# Tuning an antibody against a Flavobacteriales YopX domain protein

The target is a YopX protein domain-containing protein from Flavobacteriales.

Target sequence (residues named without a prefix): MTQWKFDSIIEEDKEHKIKGLNIWSHYWHCTDRKIEVRDPFEGQVYYFNEYEIDDGPEKVSFVAGEYANGKLGLYIKDELSGEKL

Starting antibody Fv (H: for heavy, L: for light, each chain numbered sequentially): VH: EVQLQESGPSLVKPSQTLSLTCSVTGDSITSGDWSWIRKFPGNKLEYMGYINKGGSTYYHPSLKSRISITRDTSKNQYYLQLNSVTTEDTATYYCARLPLDYWGQGTSVTVSS VL: DIVLTQSPATLSVTPGDSVSLSCRASQSDSLQRHWYQQKSHESPRLLIKYATFLVSGIPSRFSGSGSGTDFTLSINSVETEDFGMYFCQQGRKHPLTFGGGTKLEIK

Computed backbone of the complex, before any changes:
């Protein structure tokens, strides 16, 4: 069981790290899964692609996509952050 | 600054193996994903494959039976081997870091008797 | 394979014109749409990554747009240094593929 939660707006001049990996330094392999997410502005529903970065023994996954306003959102799993007890 | 440079022969005979080297400076090859791309006469680009930071490879399905991409982390180099070449393999070969933000200058390879 | 169809094949313009280069994919819905410039005797240079992000150091007259299967590279007020080949590239599915290119040339 996992939930995808909003992490940040993706910006070219900022680091966006997932488990210590800067997404700009790695290729985003599309998994073809569409994930239902809500934007952080008015809660509008979008269906964005899941991506994987193939770096080491486990693949690091995230969800990203473009909102109607042209900004790109980044979503992560709680289990990918390693914050569950 | 990341820099890549291809090296290898400019002329290879049909049925031989094409071997190219990419020398990388400004970054460790264990910190990125490293690819080979070629450009045919007529401006067609083909993505050949890559080696990831962990050493695992992906190859274009049409090349899978005759391509090998390897690396030497102590020399900070990675390599292309393409077996059993034909004249259709004549192209300019590039090494590049994924997501293709840094490219080498390219090396022209002609396959001819 | 995802096929990328670029149009027009050649675009002849005068410096100062604004232009749009089209890339149409056989499948849609990926941020994995990238644009490259290649001038004569040079390596390809990444201009736009992940659909809309202008790469650091690329002039602001370049922009990427589009959604679904139709993507566009726009150049606002073409400069003489902009003439050359332009390629789109998809990263949604293996094998990764490039479009056939658009040649931007002086009228």
């Amino acid at each position: 069981m996992t939930q995808w939660k909003f992490d940040s707006i993706i910006e070219e001049d900022k680091e966006h790290k997932i488990k210590g990996l800067n997404i700009w330094s790695h290729y985003w392999h599309c998994t073809d899964r569409k994930i239902e997410v809500r934007d952080p502005f008015e809660g509008q529903v979008y269906y964005f692609n899941e991506y994987e970065i193939d770096d080491g023994p486990e693949k690091v996954s995230f969800v990203a996509g473009e909102y109607a306003n042209g900004k790109l959102g980044l979503y992560i799993k709680d289990e990918l952050s390693g914050e569950k007890l | 600054e990341v820099q890549l440079q291809e090296s290898g022969p400019s002329l290879v005979k049909p049925s031989q193996t094409l071997s190219l080297t990419c020398s990388v400076t400004g970054d460790s090859i264990t910190s990125g994903d490293w690819s080979w791309i070629r450009k045919f006469p007529g401006n067609k680009l083909e993505y050949m494959g890559y080696i990831n930071k962990g050493g695992s490879t992906y190859y274009h399905p049409s090349l899978k039976s005759r391509i090998s991409i390897t690396r030497d982390t102590s020399k900070n180099q990675y390599y292309l081997q393409l077996n059993s070449v034909t004249t259709e393999d004549t192209a300019t070969y590039y090494c590049a870091r994924l997501p293709l933000d840094y490219w080498g200058q390219g090396t022209s390879v002609t396959v001819s008797s | 394979d995802i096929v990328l169809t670029q149009s027009p094949a050649t675009l002849s313009v005068t410096p100062g014109d604004s232009v749009s280069l089209s890339c149409r994919a056989s499948q849609s819905d990926s941020l994995q749409r990238h644009w490259y410039q290649q001038k004569s005797h040079e390596s390809p240079r990444l201009l736009i990554k992940y659909a809309t992000f202008l790469v650091s150091g690329i002039p602001s007259r370049f922009s990427g747009s589009g959604s679904g299967t139709d993507f566009t590279l726009s150049i606002n007020s073409v400069e003489t240094e902009d003439f050359g080949m332009y390629f789109c590239q998809q990263g949604r599915k293996h094998p990764l593929t490039f479009g056939g290119g658009t040649k931007l040339e002086i009228k």

Every structure and outcome here is a model's prediction, and none has been measured.

## 1. What comes of H:Asn52 to Thr, L:His34 to Gly, L:Tyr50 to Phe and L:Gly91 to His?

Computed binding goes down, and the starting design remains the template. In it, H:Asn52 hydrogen-bonds to the target's Asp54 and L:Tyr50 rests against Trp24 and Trp28. The model cannot place this candidate reliably, so the cause stays unclear.

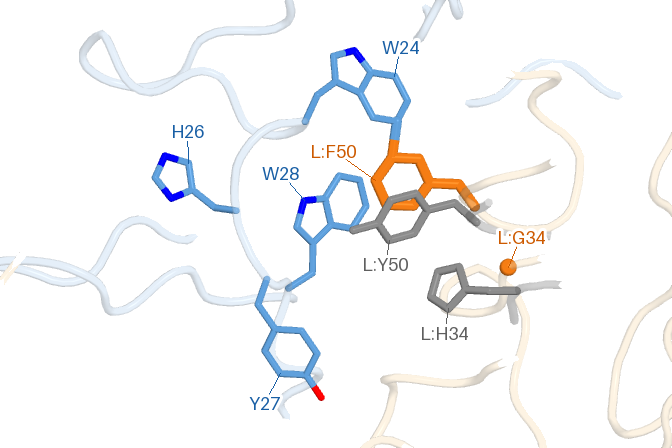
L:Tyr50 to Phe and L:His34 to Gly near Trp24, His26, Tyr27 and Trp28, with old side chains gray, new ones orange and target residues blue. The close-ups each come from a single predicted structure, whose polar contacts are dashed; the discussion ignores those that don't recur across predictions.

## 2. How does the design respond to H:Gly32 to Tyr and L:His94 to Arg?

The modelled interaction gets stronger, and this candidate becomes the template. In CDR-H1, tyrosine reaches Ser25, which glycine could not, and neighboring H:Asp33 gains hydrogen bonds to His26 and the Tyr27 backbone. In CDR-L3, a histidine that only grazed His29 gives way to an arginine lying against Tyr27. Both longer side chains probably fill unused space.

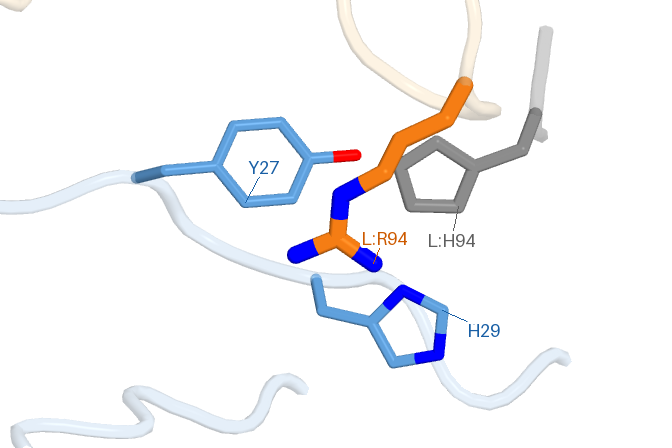
L:His94 to Arg beside Tyr27 and His29.

## 3. What about L:Leu31 to Lys, L:Gln32 to Tyr and L:Arg94 to Tyr?

This candidate is far less likely to bind, by the model, and has no dependable pose. In the template's CDR-L1, leucine nestles among Tyr51, Ala64, Gly65 and Leu72, while glutamine hydrogen-bonds to the Trp28 backbone. A charge may be unwelcome in that greasy patch, though either tyrosine could also be responsible.

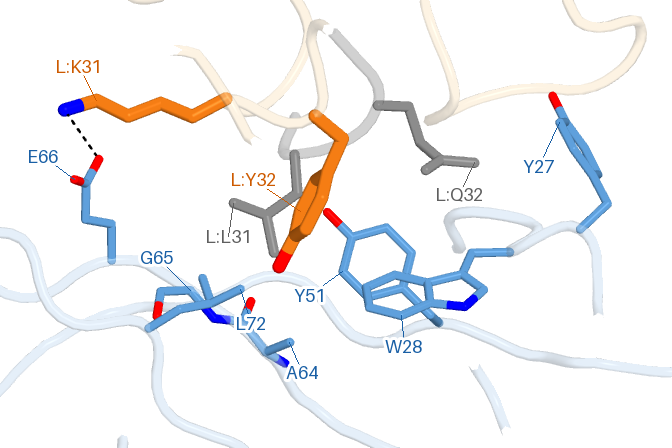
L:Gln32 to Tyr and L:Leu31 to Lys with Trp28, Tyr51, Ala64 and Leu72.

## 4. Where do H:Lys53 to Tyr, L:Ser30 to Asp and L:Thr52 to Lys lead?

Computed binding goes up sharply, and all three mutations enter the template. In CDR-H2, lysine touched only His26, whereas tyrosine also covers Leu21 and Asp55. L:Asp30 turns a glancing contact with Tyr51 into a hydrogen bond.

In CDR-L2, where threonine hardly reached the target, L:Lys52 forms a salt bridge with Glu66, bonds to the Gly70 backbone and lies along Leu72. Lysine's greasy stem and charged tip seem well matched to this spot. L:Arg94 also picks up a salt bridge to Asp54, so the credit cannot be divided.

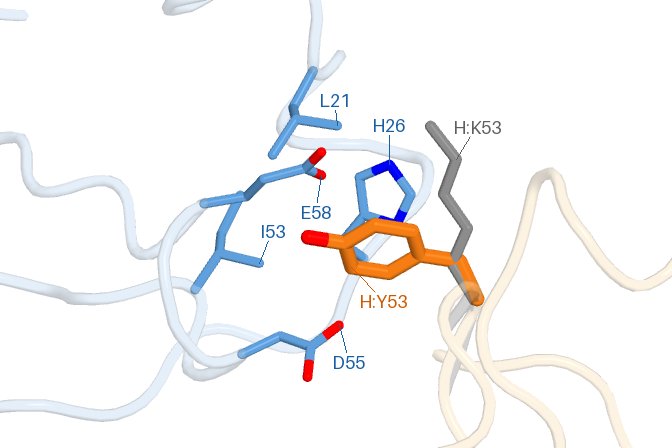
H:Lys53 to Tyr among Leu21, His26 and Asp55.

## 5. What follows from H:Tyr32 to Leu, L:Leu31 to Lys, L:Leu54 to Phe and L:Arg92 to Tyr?

The modelled interaction gets much weaker. L:Lys31 pairs with Glu66 but abandons leucine's contacts with Trp28, Tyr51 and Ala64. L:Tyr92 bonds to Asn49, giving up arginine's salt bridge to Asp32 and backbone bond to Cys30. The new polar contacts apparently cannot replace those anchors.

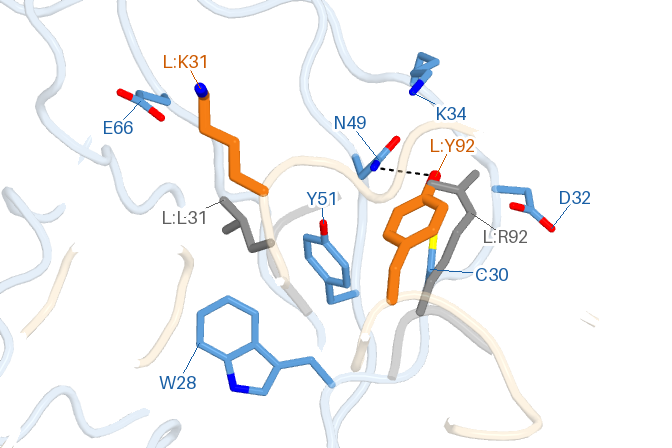
L:Arg92 to Tyr and L:Leu31 to Lys with Trp28, Cys30, Asp32, Tyr51 and Glu66.

## 6. What do L:Asp30 to Trp and L:Leu54 to Ser do?

Computed binding goes down. Tryptophan settles on Gly65, Glu66 and Leu72, but L:Asp30's hydrogen bond to Tyr51 disappears, as does the one from the L:Leu31 backbone. The bulky ring may displace CDR-L1, at a cost that L:Ser54's new bond to Glu12 does not cover.

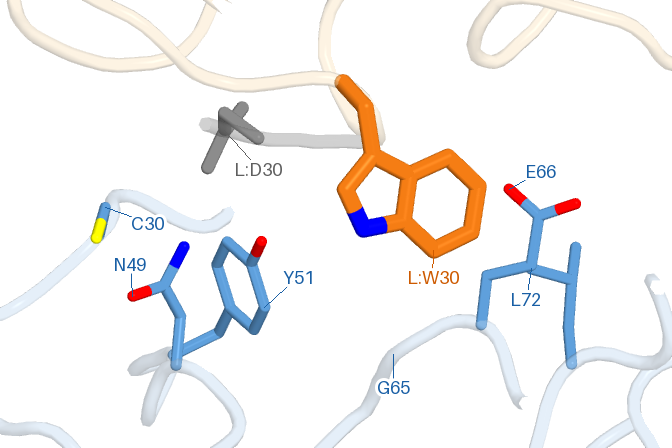
L:Asp30 to Trp near Tyr51, Gly65, Glu66 and Leu72.

## 7. How do H:Ser31 to Asp and H:Gly54 to Ser fare?

Computed binding is about unchanged, so the template stays. H:Asp31 merely brushes Ser25 and His26, as serine did. H:Ser54 adds a hydrogen bond to the Asp55 backbone where glycine had no lasting contact, but the pair brings no net gain.

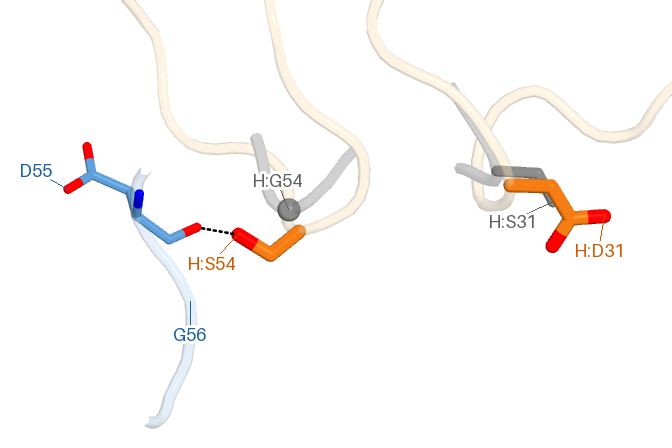
H:Ser31 to Asp and H:Gly54 to Ser, with Asp55 and Gly56.

## 8. What happens with L:Gln32 to Val and L:Leu96 to Met?

The candidate is much less likely to bind, by the model. Methionine keeps leucine's contact with Tyr27, which makes valine the likelier cause. Short and nonpolar, it cannot reproduce glutamine's bond to the Trp28 backbone, and nearby L:Asp29 and L:Asp30 lose polar contacts too.

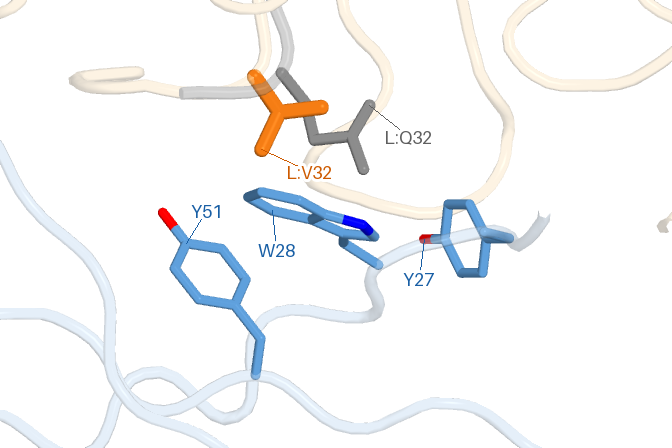
L:Gln32 to Val beside Tyr27, Trp28 and Tyr51.

## 9. What is the effect of H:Tyr32 to Phe, H:Asp33 to Pro, H:Ser56 to Thr and L:Phe53 to Leu?

Computed binding drops steeply. H:Pro33 moves to Ser25, losing aspartate's contact with His26 and its bond to the Tyr27 backbone. L:Leu53 still meets Trp24 and Leu72 but misses Ile10 and Glu12, suggesting that this patch needs a ring's breadth. Either loss could matter.

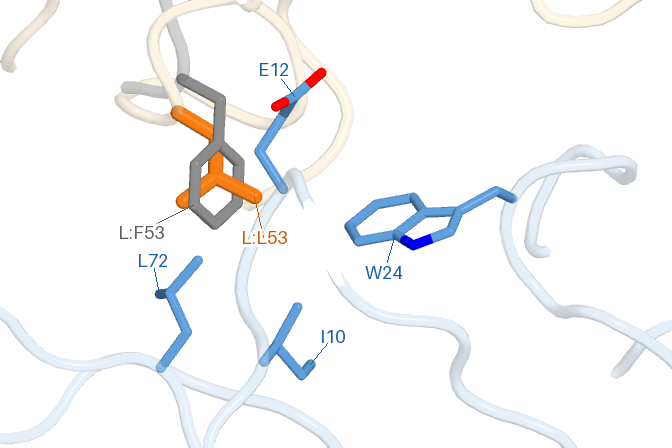
L:Phe53 to Leu with Ile10, Glu12, Trp24 and Leu72.

## 10. What results from H:Ser56 to Asp, L:Tyr50 to His and L:Arg92 to Tyr?

The modelled interaction gets weaker. L:His50 keeps tyrosine's contacts with Trp24 and Trp28, and H:Asp56 stays peripheral. L:Tyr92 hydrogen-bonds to Asp32, probably a poor substitute for arginine's salt bridge and its backbone pairing with Cys30.

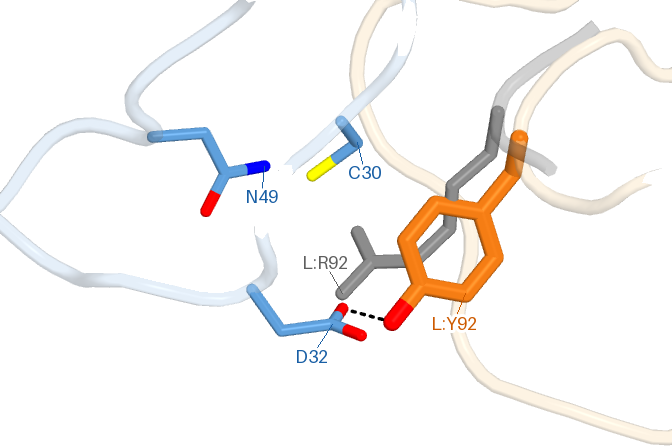
L:Arg92 to Tyr near Cys30, Asp32 and Asn49.

## 11. How about H:Tyr53 to Lys, L:Gly91 to Ser and L:Arg94 to Gly?

Computed binding falls a long way. The restored lysine forms a salt bridge with Asp55 but leaves Leu21 and His26. L:Ser91 touches Tyr27 without glycine's backbone bond, and L:Gly94 gives up both Tyr27 and Asp54. With H:Asp33 also letting go, the grip on the His26–Tyr27 loop appears to loosen.

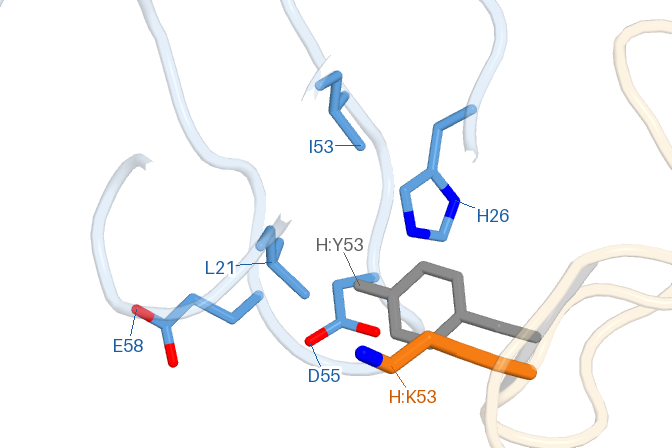
H:Tyr53 to Lys with Leu21, His26 and Asp55.

## 12. What do we get from H:Tyr32 to Phe, H:Ser56 to Glu and L:Leu54 to Phe?

The modelled interaction is far weaker, for reasons the contacts do not fully explain. H:Phe32 still sits on Ser25, and the other two positions remain at the fringe. The visible losses lie elsewhere: L:Leu31's packing against Tyr51 and L:Arg92's backbone bond to Cys30.

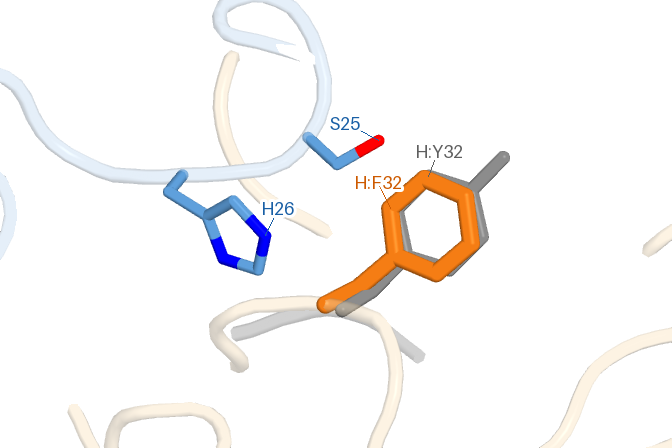
H:Tyr32 to Phe beside Ser25 and His26.

## 13. How do H:Tyr53 to Phe, L:Gln32 to His, L:Arg92 to Trp and L:Arg94 to Lys play out?

By the model, binding becomes much less likely. H:Phe53 still covers Leu21 and His26, and the light-chain replacements keep touching Trp28, Cys30 and Tyr27. However, the backbone bonds to Trp28 and Cys30 vanish, along with the salt bridges to Asp32 and Asp54. Packing alone seems insufficient, and even lysine does not reproduce arginine's pairing here.

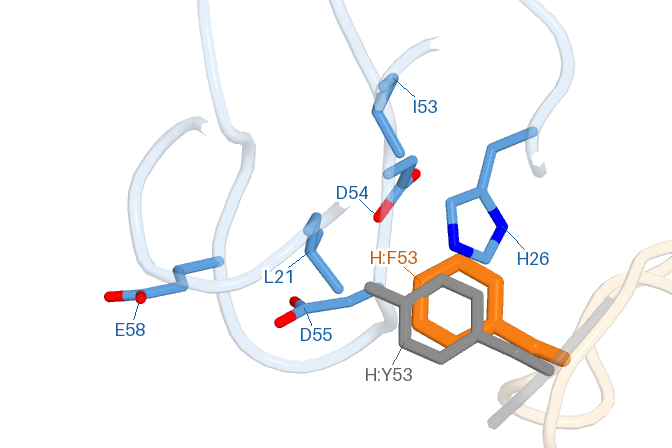
H:Tyr53 to Phe among Leu21, His26, Asp54 and Asp55.

## 14. What do L:Phe53 to Ser, L:Ser56 to Asp, L:Arg92 to Lys and L:Arg94 to Thr bring?

Computed binding goes down heavily. Little L:Ser53 scarcely reaches Trp24 and Leu72, which phenylalanine covered. L:Thr94 only skims Tyr27 and loses Asp54. L:Lys92 keeps its charge yet misses Asp32, hinting that arginine's reach and forked tip matter.

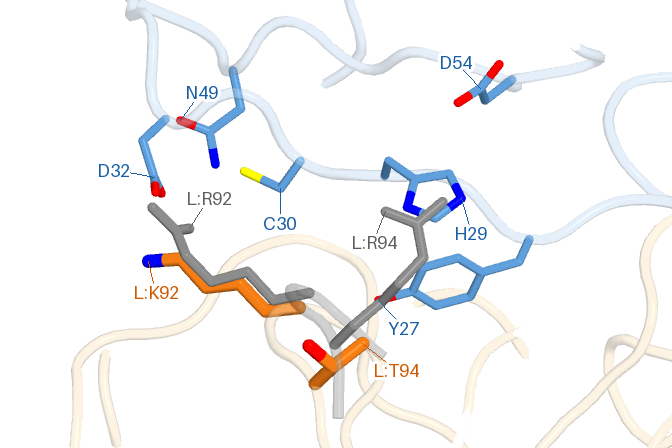
L:Arg92 to Lys and L:Arg94 to Thr with Tyr27, Cys30, Asp32 and Asp54.

## 15. What if the only mutations are L:Arg92 to Tyr and L:Arg94 to Gly?

The modelled interaction weakens. Tyrosine again offers Asp32 a neutral hydrogen bond, while glycine reaches neither Tyr27 nor Asp54. Changing just these positions supports the value of the CDR-L3 arginines as a pair, plausibly as partners for the target's aspartates.

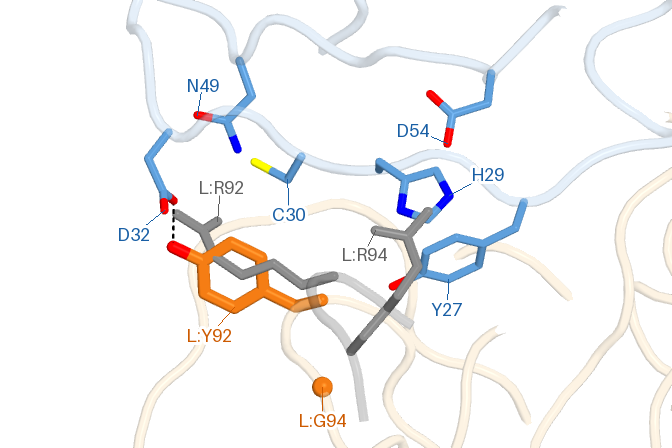
L:Arg92 to Tyr and L:Arg94 to Gly near Tyr27, Cys30, Asp32 and Asp54.

## 16. Where do H:Asn52 to Lys, H:Gly54 to Ala, L:Lys52 to Tyr and L:Arg94 to Tyr leave things?

The candidate is far less likely to bind, by the model. CDR-H2 gains a salt bridge from H:Lys52 to Asp54 and backbone bonds to Asp55. But L:Tyr52 trades lysine's salt bridge to Glu66 for a hydrogen bond and loses Gly70, while L:Tyr94 makes no lasting contact. The light chain's losses seem to dominate.

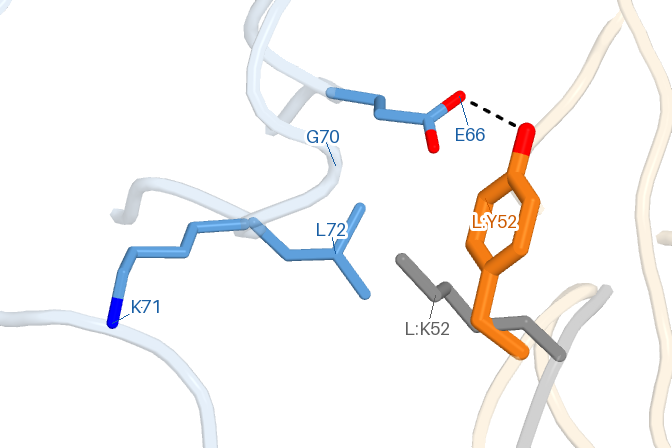
L:Lys52 to Tyr with Glu66, Gly70 and Leu72.

## 17. What comes of H:Gly54 to Ser, L:Asp29 to Asn, L:Leu54 to Ile and L:Lys93 to His?

Computed binding goes up, and this candidate becomes the template. H:Ser54 again bonds to the Asp55 backbone. L:Asn29 gives up aspartate's links to Lys34 and Asn49, L:Ile54 sits clear of the target, and L:His93 replaces a salt bridge to Asp32 with a hydrogen bond. These contacts do not readily explain the gain, especially as candidate 7 carried the same serine without benefit.

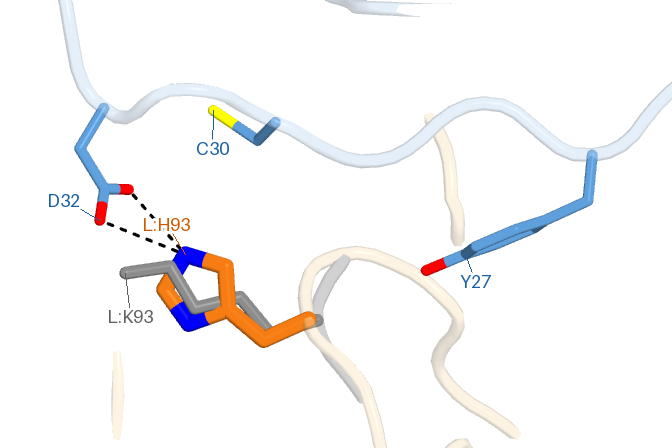
L:Lys93 to His beside Tyr27, Cys30 and Asp32.

## What this target wants from a binder

Candidate 17 is the best design overall. It carries the mutations of candidates 2, 4 and 17, and its computed binding is far above that of the start.

Final sequence: VH: EVQLQESGPSLVKPSQTLSLTCSVTGDSITSYDWSWIRKFPGNKLEYMGYINYSGSTYYHPSLKSRISITRDTSKNQYYLQLNSVTTEDTATYYCARLPLDYWGQGTSVTVSS VL: DIVLTQSPATLSVTPGDSVSLSCRASQSNDLQRHWYQQKSHESPRLLIKYAKFIVSGIPSRFSGSGSGTDFTLSINSVETEDFGMYFCQQGRHRPLTFGGGTKLEIK

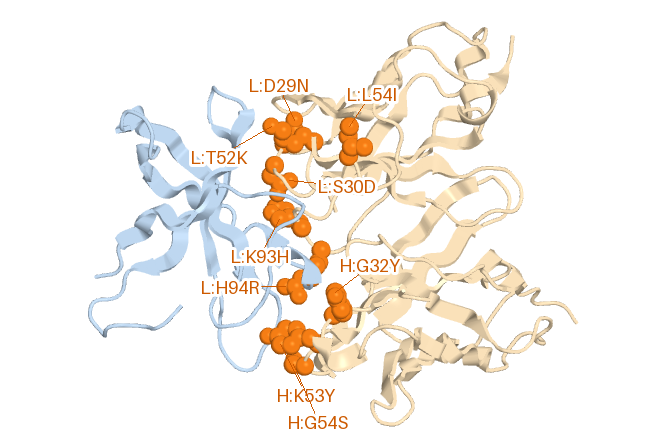
The final complex, with the target pale blue, the binder pale orange and side chains changed from the start as orange spheres.

Mutations came in groups, so preferences at single positions are inferences. The predictions favor aromatic cover around Trp24 and its neighbors: H:Tyr32 on Ser25, H:Tyr53 on Leu21 and His26, L:Tyr50 on Trp24 and Trp28, and L:Phe53 across Ile10, Trp24 and Leu72. Nonpolar L:Leu31 suits the patch around Tyr51 and Ala64.

They also favor long, positive side chains facing the target's acids: L:Lys52 for Glu66, L:Arg92 for Asp32, and L:Arg94 for Asp54 and Asp55. Compact polar residues supply hydrogen bonds, with H:Asp33 and L:Gln32 holding the backbone at Tyr27 and Trp28, and L:Asp30 holding Tyr51.

The predictions argue against lysine at L:31, bulk at L:30, smaller residues at L:53, and replacing H:Tyr32, L:Gln32 or either CDR-L3 arginine. A new salt bridge is no reason to accept a mutation that costs established packing or backbone bonds.